Substitutions in a minibinder against a DinB family protein

The target is a DinB family protein from Flavobacteriales.

Target sequence: MNKDESVYVILHEILTEQQELLQKVSTEIYTHQIPSLDNSTIGGHTRHIIEFLEILRNSYHTNQINYDERQRNLELEKNPEKAMEVIFEILSNIDLPNKNLILKQTVGTVSLEIPTNFYRELLYNIEHCIHHQALIKVAFNEMKMSHLLNKNFGIAPSTIQYRETQNLN

Starting minibinder sequence: SNEEWRKLFKRVAKKLYKKYTKTAIKFNYKYGIVLALTGNAEKAYEEALASLSEEELRQVEEVAAE

In silico complex, binder last:
């Protein structure tokens, strides 16, 4: 039984929902600044999701992961079609066996090296993605465009499971 | 082999994305789910094809023939 592989099921679901959202937005909507989100944009949140996943994928051959070293690709923030394409490439190439990694992170002046593994970091990336999707959902609510969102967009899988057992929406 | 099926999938999926983006996303999703659950790339490919409508399947066959 492939119990650890269920994180890939979740990842594929939430990122495919992101792609489907991106198919529905114009560049104008994608780059619209949202006051309640400190003038961040849907594009900025989407870029954040993508860059963390790219760092995770690249960590596979270095055995080290450091989310502070992400390369900022502003094209992802401004071009929803490019973002959608990169997400497609990530989903086509992310299903890899588990392996041990070292998480490197600087907190203030302290450098940390923490043992982790690829599946644990996949789970972190799932949580990170859902966090940004919830903020994107706020953006759509403020623009009065919530009808474009899939029903469970930005909702944690455990919350969806609970709602389904209680017949909630 | 699993690697040969993964290679076929990636080639077809990339071509499909360039021409039939909606179909490509659906194909990649179903393939990814089945691969994650089974570890079997051949089964993932076959089930992904089976999930497609008649028109979507025609689109896949078109790009695969290139």
């Amino acid at each position: 039984m492939n119990k650890d592989e269920s994180v890939y099921v979740i990842l594929h679901e939430i990122l495919t929902e992101q792609q489907e959202l991106l198919q529905k937005v114009s560049t104008e909507i994608y780059t619209h600044q949202i006051p309640s989100l400190d003038n961040s944009t849907i594009g900025g949140h989407t870029r954040h999701i993508i860059e963390f996943l790219e760092i995770l994928r690249n960590s596979y051959h270095t055995n080290q992961i450091n989310y502070d070293e992400r390369q900022r690709n502003l094209e992802l923030e401004k071009n929803p079609e490019k973002a959608m394409e990169v997400i497609f490439e990530i989903l086509s190439n992310i299903d890899l066996p588990n392996k041990n990694l070292i998480l490197k992170q600087t907190v203030g002046t302290v450098s940390l090296e923490i043992p982790t593994n690829f599946y644990r970091e996949l789970l972190y990336n799932i949580e990170h993605c859902i966090h940004h999707q919830a903020l994107i959902k706020v953006a759509f609510n403020e623009m009065k465009m919530s009808h474009l969102l899939n029903k469970n967009f930005g909702i944690a899988p455990s919350t969806i499971q609970y709602r389904e057992t209680q017949n909630l929406n | 082999s699993n690697e040969e099926w993964r290679k076929l999938f990636k080639r077809v999926a990339k071509k499909l994305y360039k021409k039939y983006t909606k179909t490509a996303i659906k194909f990649n999703y179903k393939y990814g789910i089945v691969l994650a659950l089974t570890g079997n790339a051949e089964k993932a490919y076959e089930e992904a094809l089976a999930s497609l409508s008649e028109e979507e399947l025609r689109q896949v066959e078109e790009v695969a023939a290139e």

All structures here are computer models, and the effects on binding are predicted from them rather than measured.

What happens when the starting binder receives K14N, I33Y and L37F? Its Lys14 grazes target Phe88, while its Ile33 and Leu37 rest against target Val9. The variant is predicted to be severely damaging and is dropped. No reliable bound arrangement emerges, so there are no new contacts to read, although aromatic rings may be too bulky around Val9.

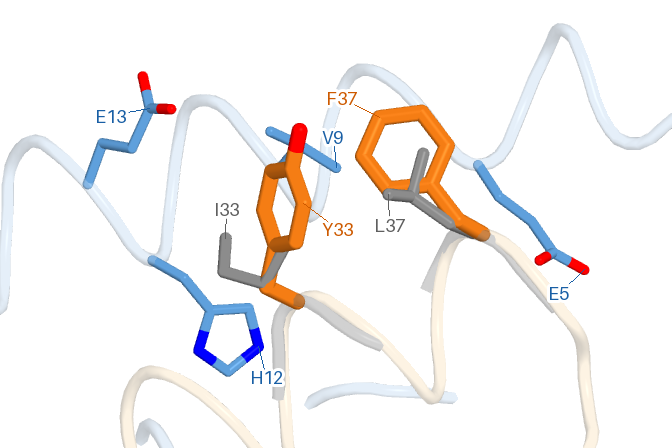
L37F and I33Y are overlaid on the earlier design's pose, with old side chains gray, new ones orange, and target Glu5, Val9, His12 and Glu13 blue. The close-ups each come from a single predicted structure, whose polar contacts are dashed; only those that persist from model to model count as bonds in the text.

How do R6Y, Y29W and A36D fare? Binder Arg6 brushes target Asp95, Tyr29 lies across target His12, Glu13 and Thr16, and Ala36 meets target Tyr8. Together the substitutions are computed to be highly unfavorable, and none is kept. The complex cannot be modelled with confidence; burying a charge against Tyr8 is one possible cause.

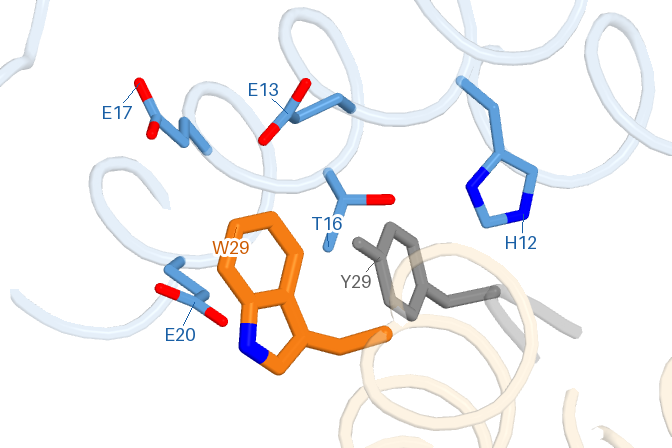
Y29W is shown with target His12, Glu13, Thr16, Glu17 and Glu20.

What about A24R with G39L? Ala24, in the binder's second helix, sits against target Phe88, and binder loop residue Gly39 just reaches target Glu5. This pair is predicted to be strongly deleterious, so the starting sequence remains the working design. The binder's placement becomes uncertain, perhaps because a long, charged arginine is a poor replacement for a methyl group beside Phe88.

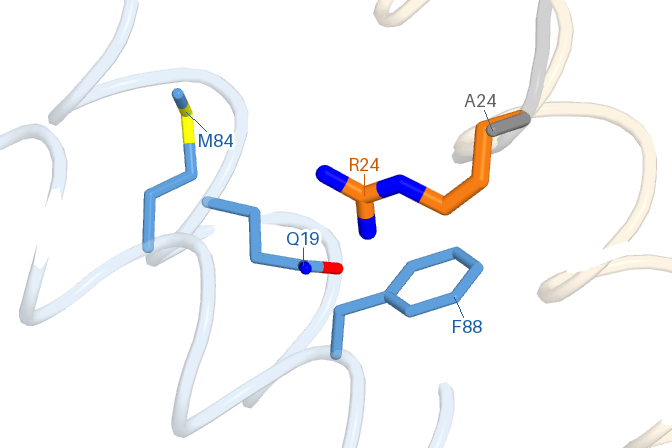
A24R is overlaid on the earlier design's pose near target Gln19, Met84 and Phe88.

What follows from A36Y and L37V? Binder Ala36 and Leu37 contact target Tyr8 and Val9, respectively. Computed to be very unfavorable, the variant is set aside. It yields no dependable model of the complex. Tyrosine may overfill the alanine's space, while valine may fall short of Val9.

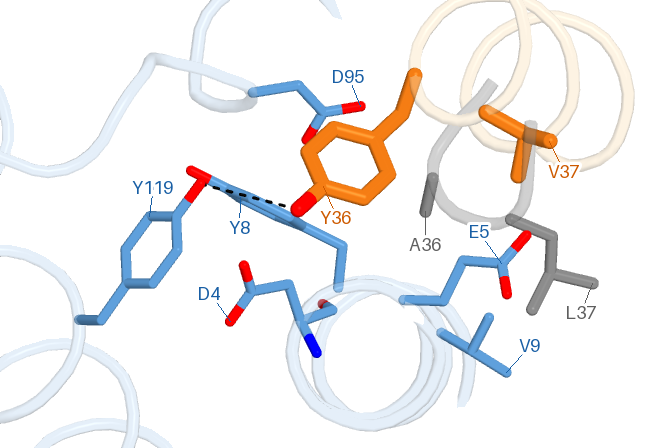
A36Y and L37V appear with target residues including Tyr8, Val9 and Asp95.

What do N28Q and K30R do? Binder Asn28 leans on target Phe88 and hydrogen bonds to its backbone and to target Ser92; binder Lys30 has no lasting target contact. The pair is predicted to be highly advantageous, and both substitutions enter the working design. Gln28 keeps the Phe88 interactions, gives up the Ser92 bond and reaches target Leu91. Its extra methylene plausibly adds nonpolar contact while preserving the amide's hydrogen bond. Arg30 has no steady target partner, but its contribution cannot be separated out.

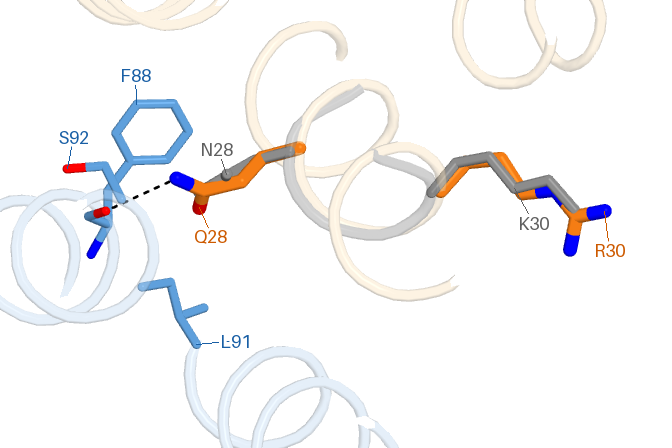
N28Q and K30R are shown with target Phe88, Leu91 and Ser92.

How does the working design respond to A13K, I25M and A36L? Its Ala13, Ile25 and Ala36 touch target Phe88, Gln19 and Tyr8, respectively. The combination is predicted to be very damaging and is discarded. No trustworthy binding geometry is found, possibly because both alanines occupy spaces too tight for longer side chains.

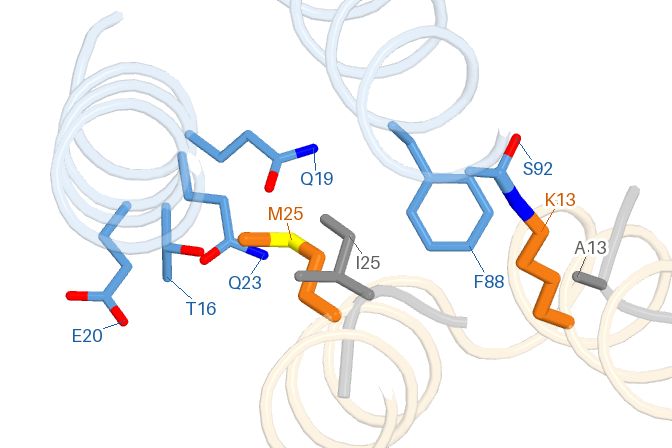
I25M and A13K appear with target residues including Gln19, Gln23 and Phe88.

What comes of Y17W, Q28L and L37A? Binder Tyr17 contacts target Glu85 and Phe88, hydrogen bonding to the Glu85 backbone. Binder Gln28 engages target Phe88 and Leu91, and Leu37 meets target Asp4 and Val9. This variant is computed to be strongly unfavorable and is not retained. Trp17 adds contact with target Met84, and binder Ile25 reaches target Gln23, but neither Trp17 nor Leu28 keeps its predecessor's backbone hydrogen bond, and Ala37 loses Val9. The added packing apparently cannot repay those losses.

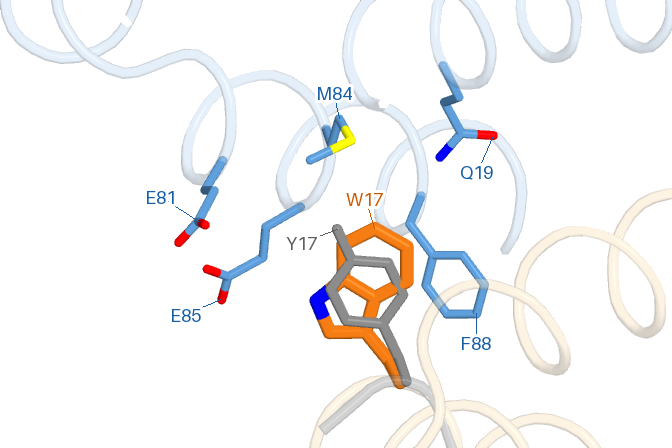
Y17W is shown with target Gln19, Glu81, Met84, Glu85 and Phe88.

What if the binder carries G32E, A36F and L37M? Its Gly32 skims target His12, Ala36 adjoins target Tyr8, and Leu37 rests on target Asp4 and Val9. Predicted to be severely deleterious, the set is left behind. Binder Glu32 and Ile33 now press against His12, and Phe36 spans Tyr8 and Val9, but Met37 has no stable contact and binder Gln28 loses target Leu91. The extra bulk may shift the second helix.

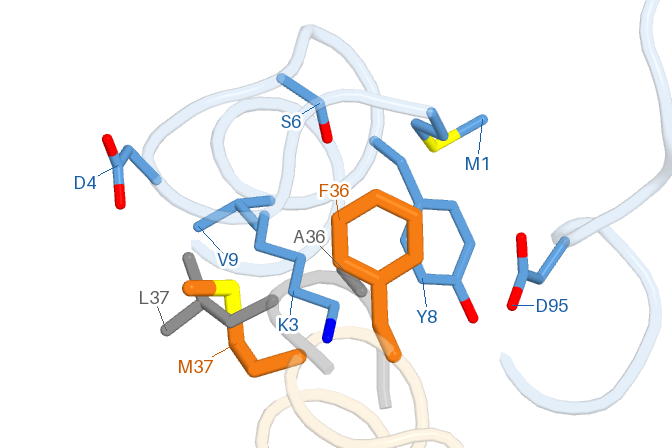
A36F and L37M appear with target residues including Asp4, Tyr8 and Val9.

What is the effect of K7E, Y29H and E42R? Binder Tyr29 covers target His12, Glu13 and Thr16, whereas binder Lys7 and Glu42 make no persistent target contact. The variant is predicted to be beneficial and becomes the working design. His29 lets go of His12, stays against Glu13 and Thr16, and hydrogen bonds to Glu13. A smaller, polar ring may suit this polar patch. Glu7 and Arg42 remain without steady target partners, though their reversed charges could also matter.

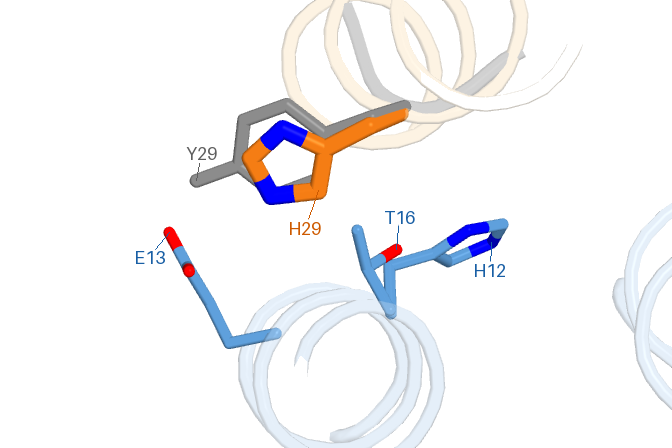
Y29H is shown with target His12, Glu13 and Thr16.

How do K10R, Y17W and L35Y compare with that design? Binder Lys10 lightly touches target Ser92 and Asn93, and Leu35 grazes target Asp95. Binder Tyr17 lies against target Glu85 and Phe88, bonded to the Glu85 backbone. The result is computed to be unfavorable, and the working design stands. Arg10 and Tyr35 make only marginal contact, while Trp17 again gains target Met84 and loses the hydrogen bond. That recurrence suggests the tyrosine hydroxyl is useful, although neither variant isolates it.

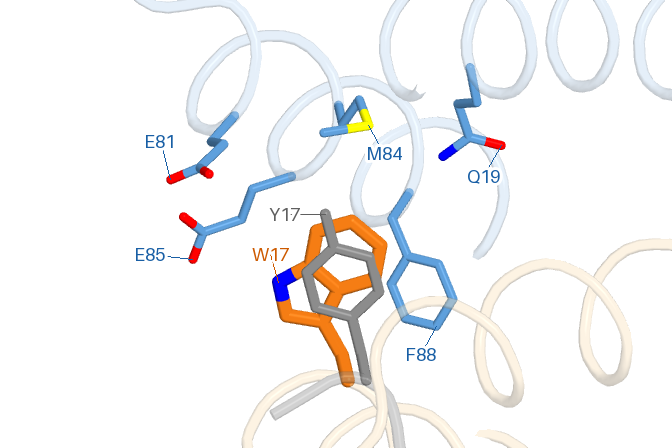
Y17W appears beside target Gln19, Glu81, Met84, Glu85 and Phe88.

Where do G32R and L37Y lead? Binder Gly32 has only a glancing contact with target His12, and Leu37 sits on target Val9. The pair is predicted to be highly damaging and is dropped. Arg32 lies against target His12 and Ser92 and hydrogen bonds to the target backbone at Leu91 and Ser92; Tyr37 touches target Val9 and Tyr162. Yet binder Ala36 separates from target Tyr8. The gains do not explain the outcome, but that loss hints that larger residues wedge the helix away.

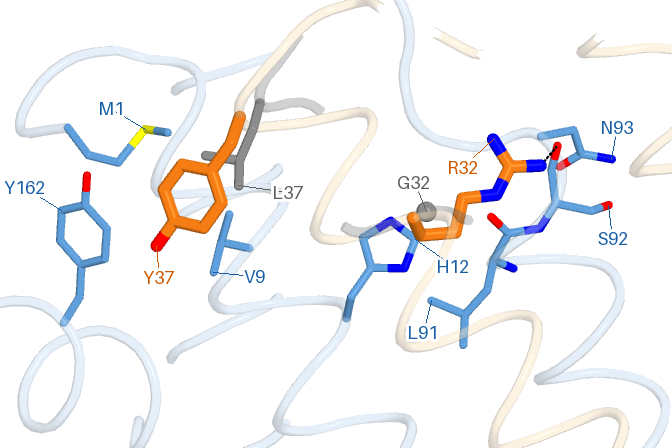
L37Y and G32R are shown with target residues including Val9, His12, Leu91, Ser92 and Tyr162.

What happens when A24R is paired with L37V? Binder Ala24 contacts target Phe88, and Leu37 contacts target Val9. This pairing is computed to be very unfavorable and is not adopted. Arg24 still meets Phe88, but binder Tyr17 leaves that ring and gains a hydrogen bond to the backbone of target Glu81. Val37 scarcely reaches Val9. Arginine may displace the tyrosine, while valine seems too short.

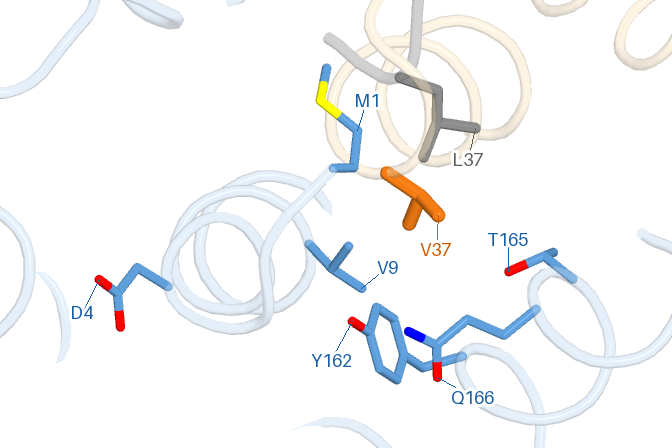
L37V appears with target residues including Met1, Asp4, Val9 and Tyr162.

What about Q28M, A36M and L37K? Binder Gln28 bonds to the backbone of target Phe88 and touches target Leu91, while binder Ala36 and Leu37 meet target Tyr8 and Val9. The substitutions are predicted to be strongly deleterious, and none carries forward. With no credible complex to inspect, the reason is conjecture: methionine lacks glutamine's hydrogen bond donor, and lysine brings charge to a nonpolar contact.

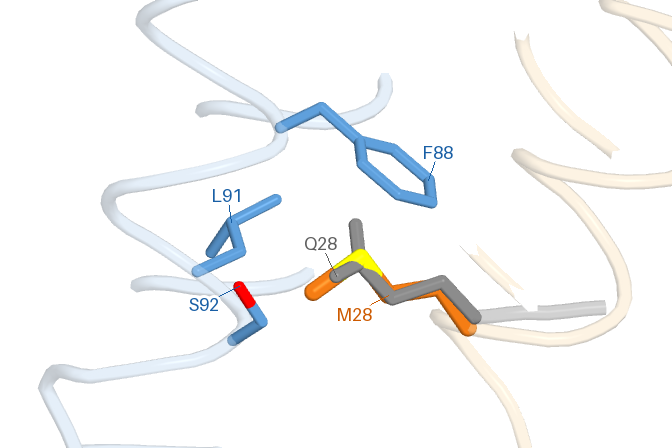
Q28M is shown with target Phe88, Leu91 and Ser92.

How does the binder fare with Q28R and A36V? Its Gln28 nestles against target Phe88 and Leu91, bonded to the Phe88 backbone, and its Ala36 abuts target Tyr8. Computed to be highly unfavorable, this variant is discarded. Arg28 preserves the packing but hydrogen bonds to target Thr16 and Gln19 instead. Val36 adds target Glu5, and binder Ile25 gains Phe88. The backbone bond may be worth more than these additions, or branched valine may suit the helix poorly.

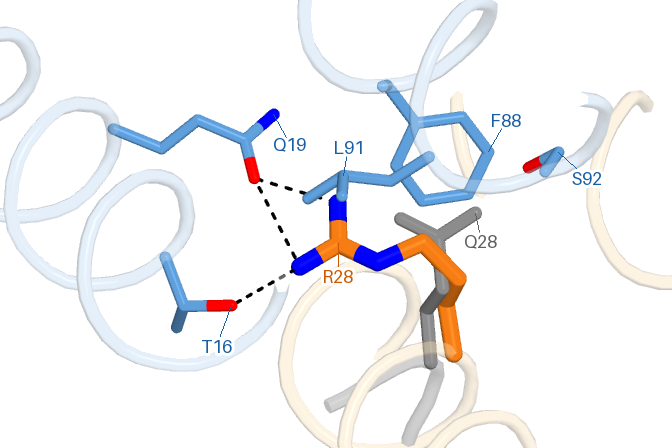
Q28R appears with target Thr16, Gln19, Phe88, Leu91 and Ser92.

What do Q28M, H29K and I33M bring? Binder Gln28 holds target Phe88 and Leu91, His29 bonds to target Glu13 beside Thr16, and Ile33 touches target Val9 and Glu13. The set is predicted to be severely damaging, leaving the working design unchanged. The model cannot place this binder reliably, perhaps because the hydrogen bonding amide and imidazole are removed together.

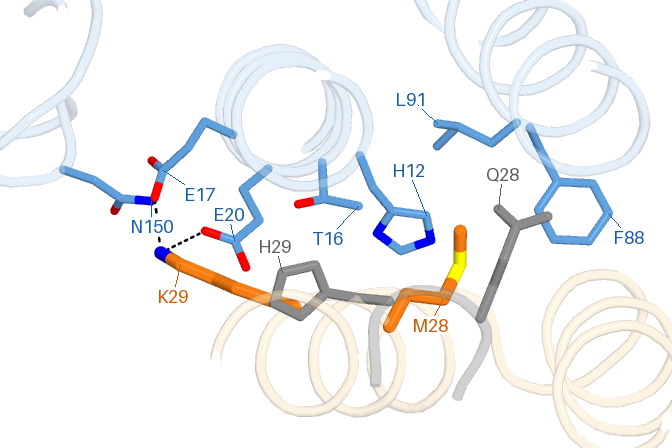
Q28M and H29K are shown with target residues including His12, Thr16, Phe88 and Leu91.

What results from K10N and L16V? In the binder's first helix, Lys10 only brushes target Ser92 and Asn93, and Leu16 has no consistent target contact. The pair is computed to be favorable, and both join the working design. Asn10 settles against Ser92 and hydrogen bonds to its backbone. A short amide may be easier to hold in place than a flexible lysine. Val16 has no steady target contact either, though an indirect contribution remains possible.

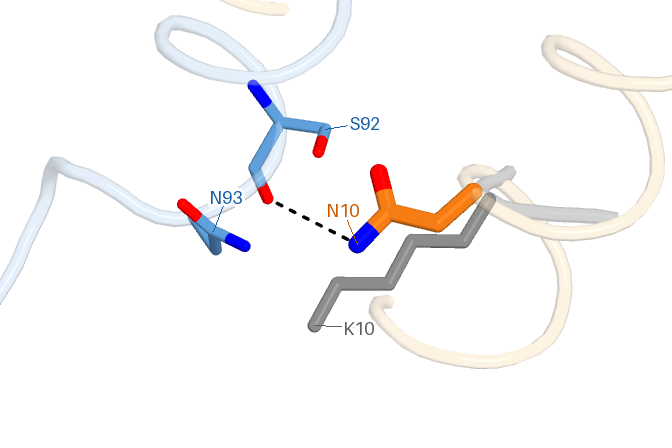
K10N appears with target Ser92 and Asn93.

What happens with A13L, Q28D and L37I? Binder Ala13 and Gln28 both touch target Phe88, with Gln28 also bonding to its backbone and reaching target Leu91; binder Leu37 meets target Val9. The variant is predicted to be highly deleterious and is not kept. Its bound position is unresolved. Leucine may crowd Phe88, and aspartate's charged side chain cannot donate a hydrogen bond to a backbone carbonyl.

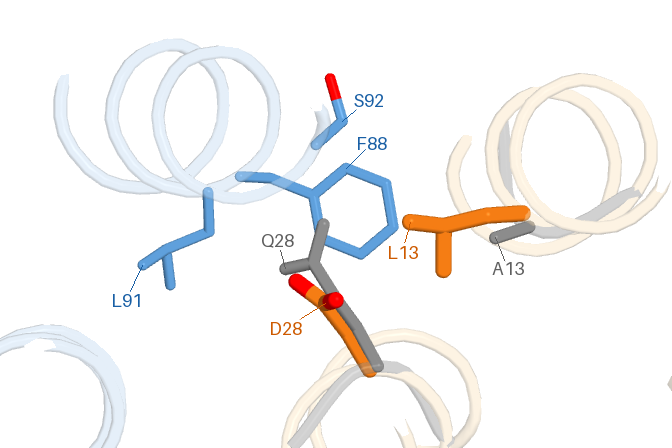
Q28D and A13L are overlaid on the earlier design's pose near target Phe88, Leu91 and Ser92.

Which design comes out best overall? It carries K7E, K10N, L16V, N28Q, Y29H, K30R and E42R, a combination predicted to be highly advantageous relative to the start.

Final sequence: SNEEWRELFNRVAKKVYKKYTKTAIKFQHRYGIVLALTGNARKAYEEALASLSEEELRQVEEVAAE

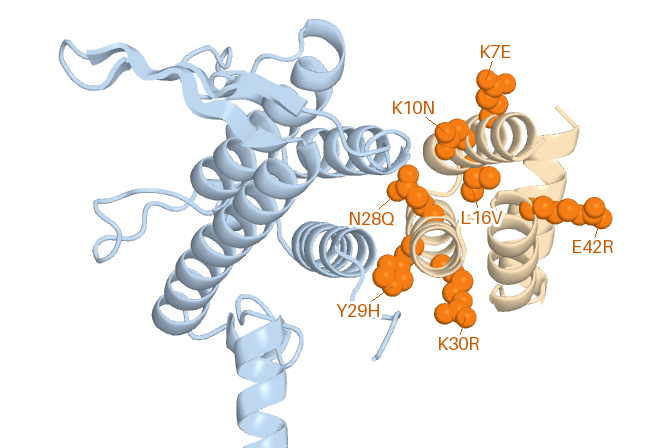
The whole final complex shows the target in pale blue and the binder in pale orange, with side chains that differ from the start as orange spheres.

What does this target want from a binder? The predictions favor surrounding target Phe88 with small alanines at binder positions 13 and 24, a tyrosine at 17 and a glutamine at 28 that also reaches target Leu91. They favor hydrogen bonds to the target backbone: in the final model, binder Tyr17 bonds to Glu85, Gln28 to Phe88, Asn10 to Ser92 and Arg6 to Asp95. Along the binder's second helix, Ile25 meets target Gln19, and a compact, polar His29 contacts target Glu13 and Thr16, with its hydrogen bond going to Thr16 in the final model. Aliphatic Ile33 and Leu37 and a small Ala36 complete the binder's face against target Tyr8 and Val9.

The predictions disfavor variants that enlarge binder positions 13, 24, 32 or 36, put tryptophan at 17, remove the amide at 28, or replace Ile33 or Leu37, even when new contacts appear. Because every variant combines substitutions, each preference at a single position remains an inference.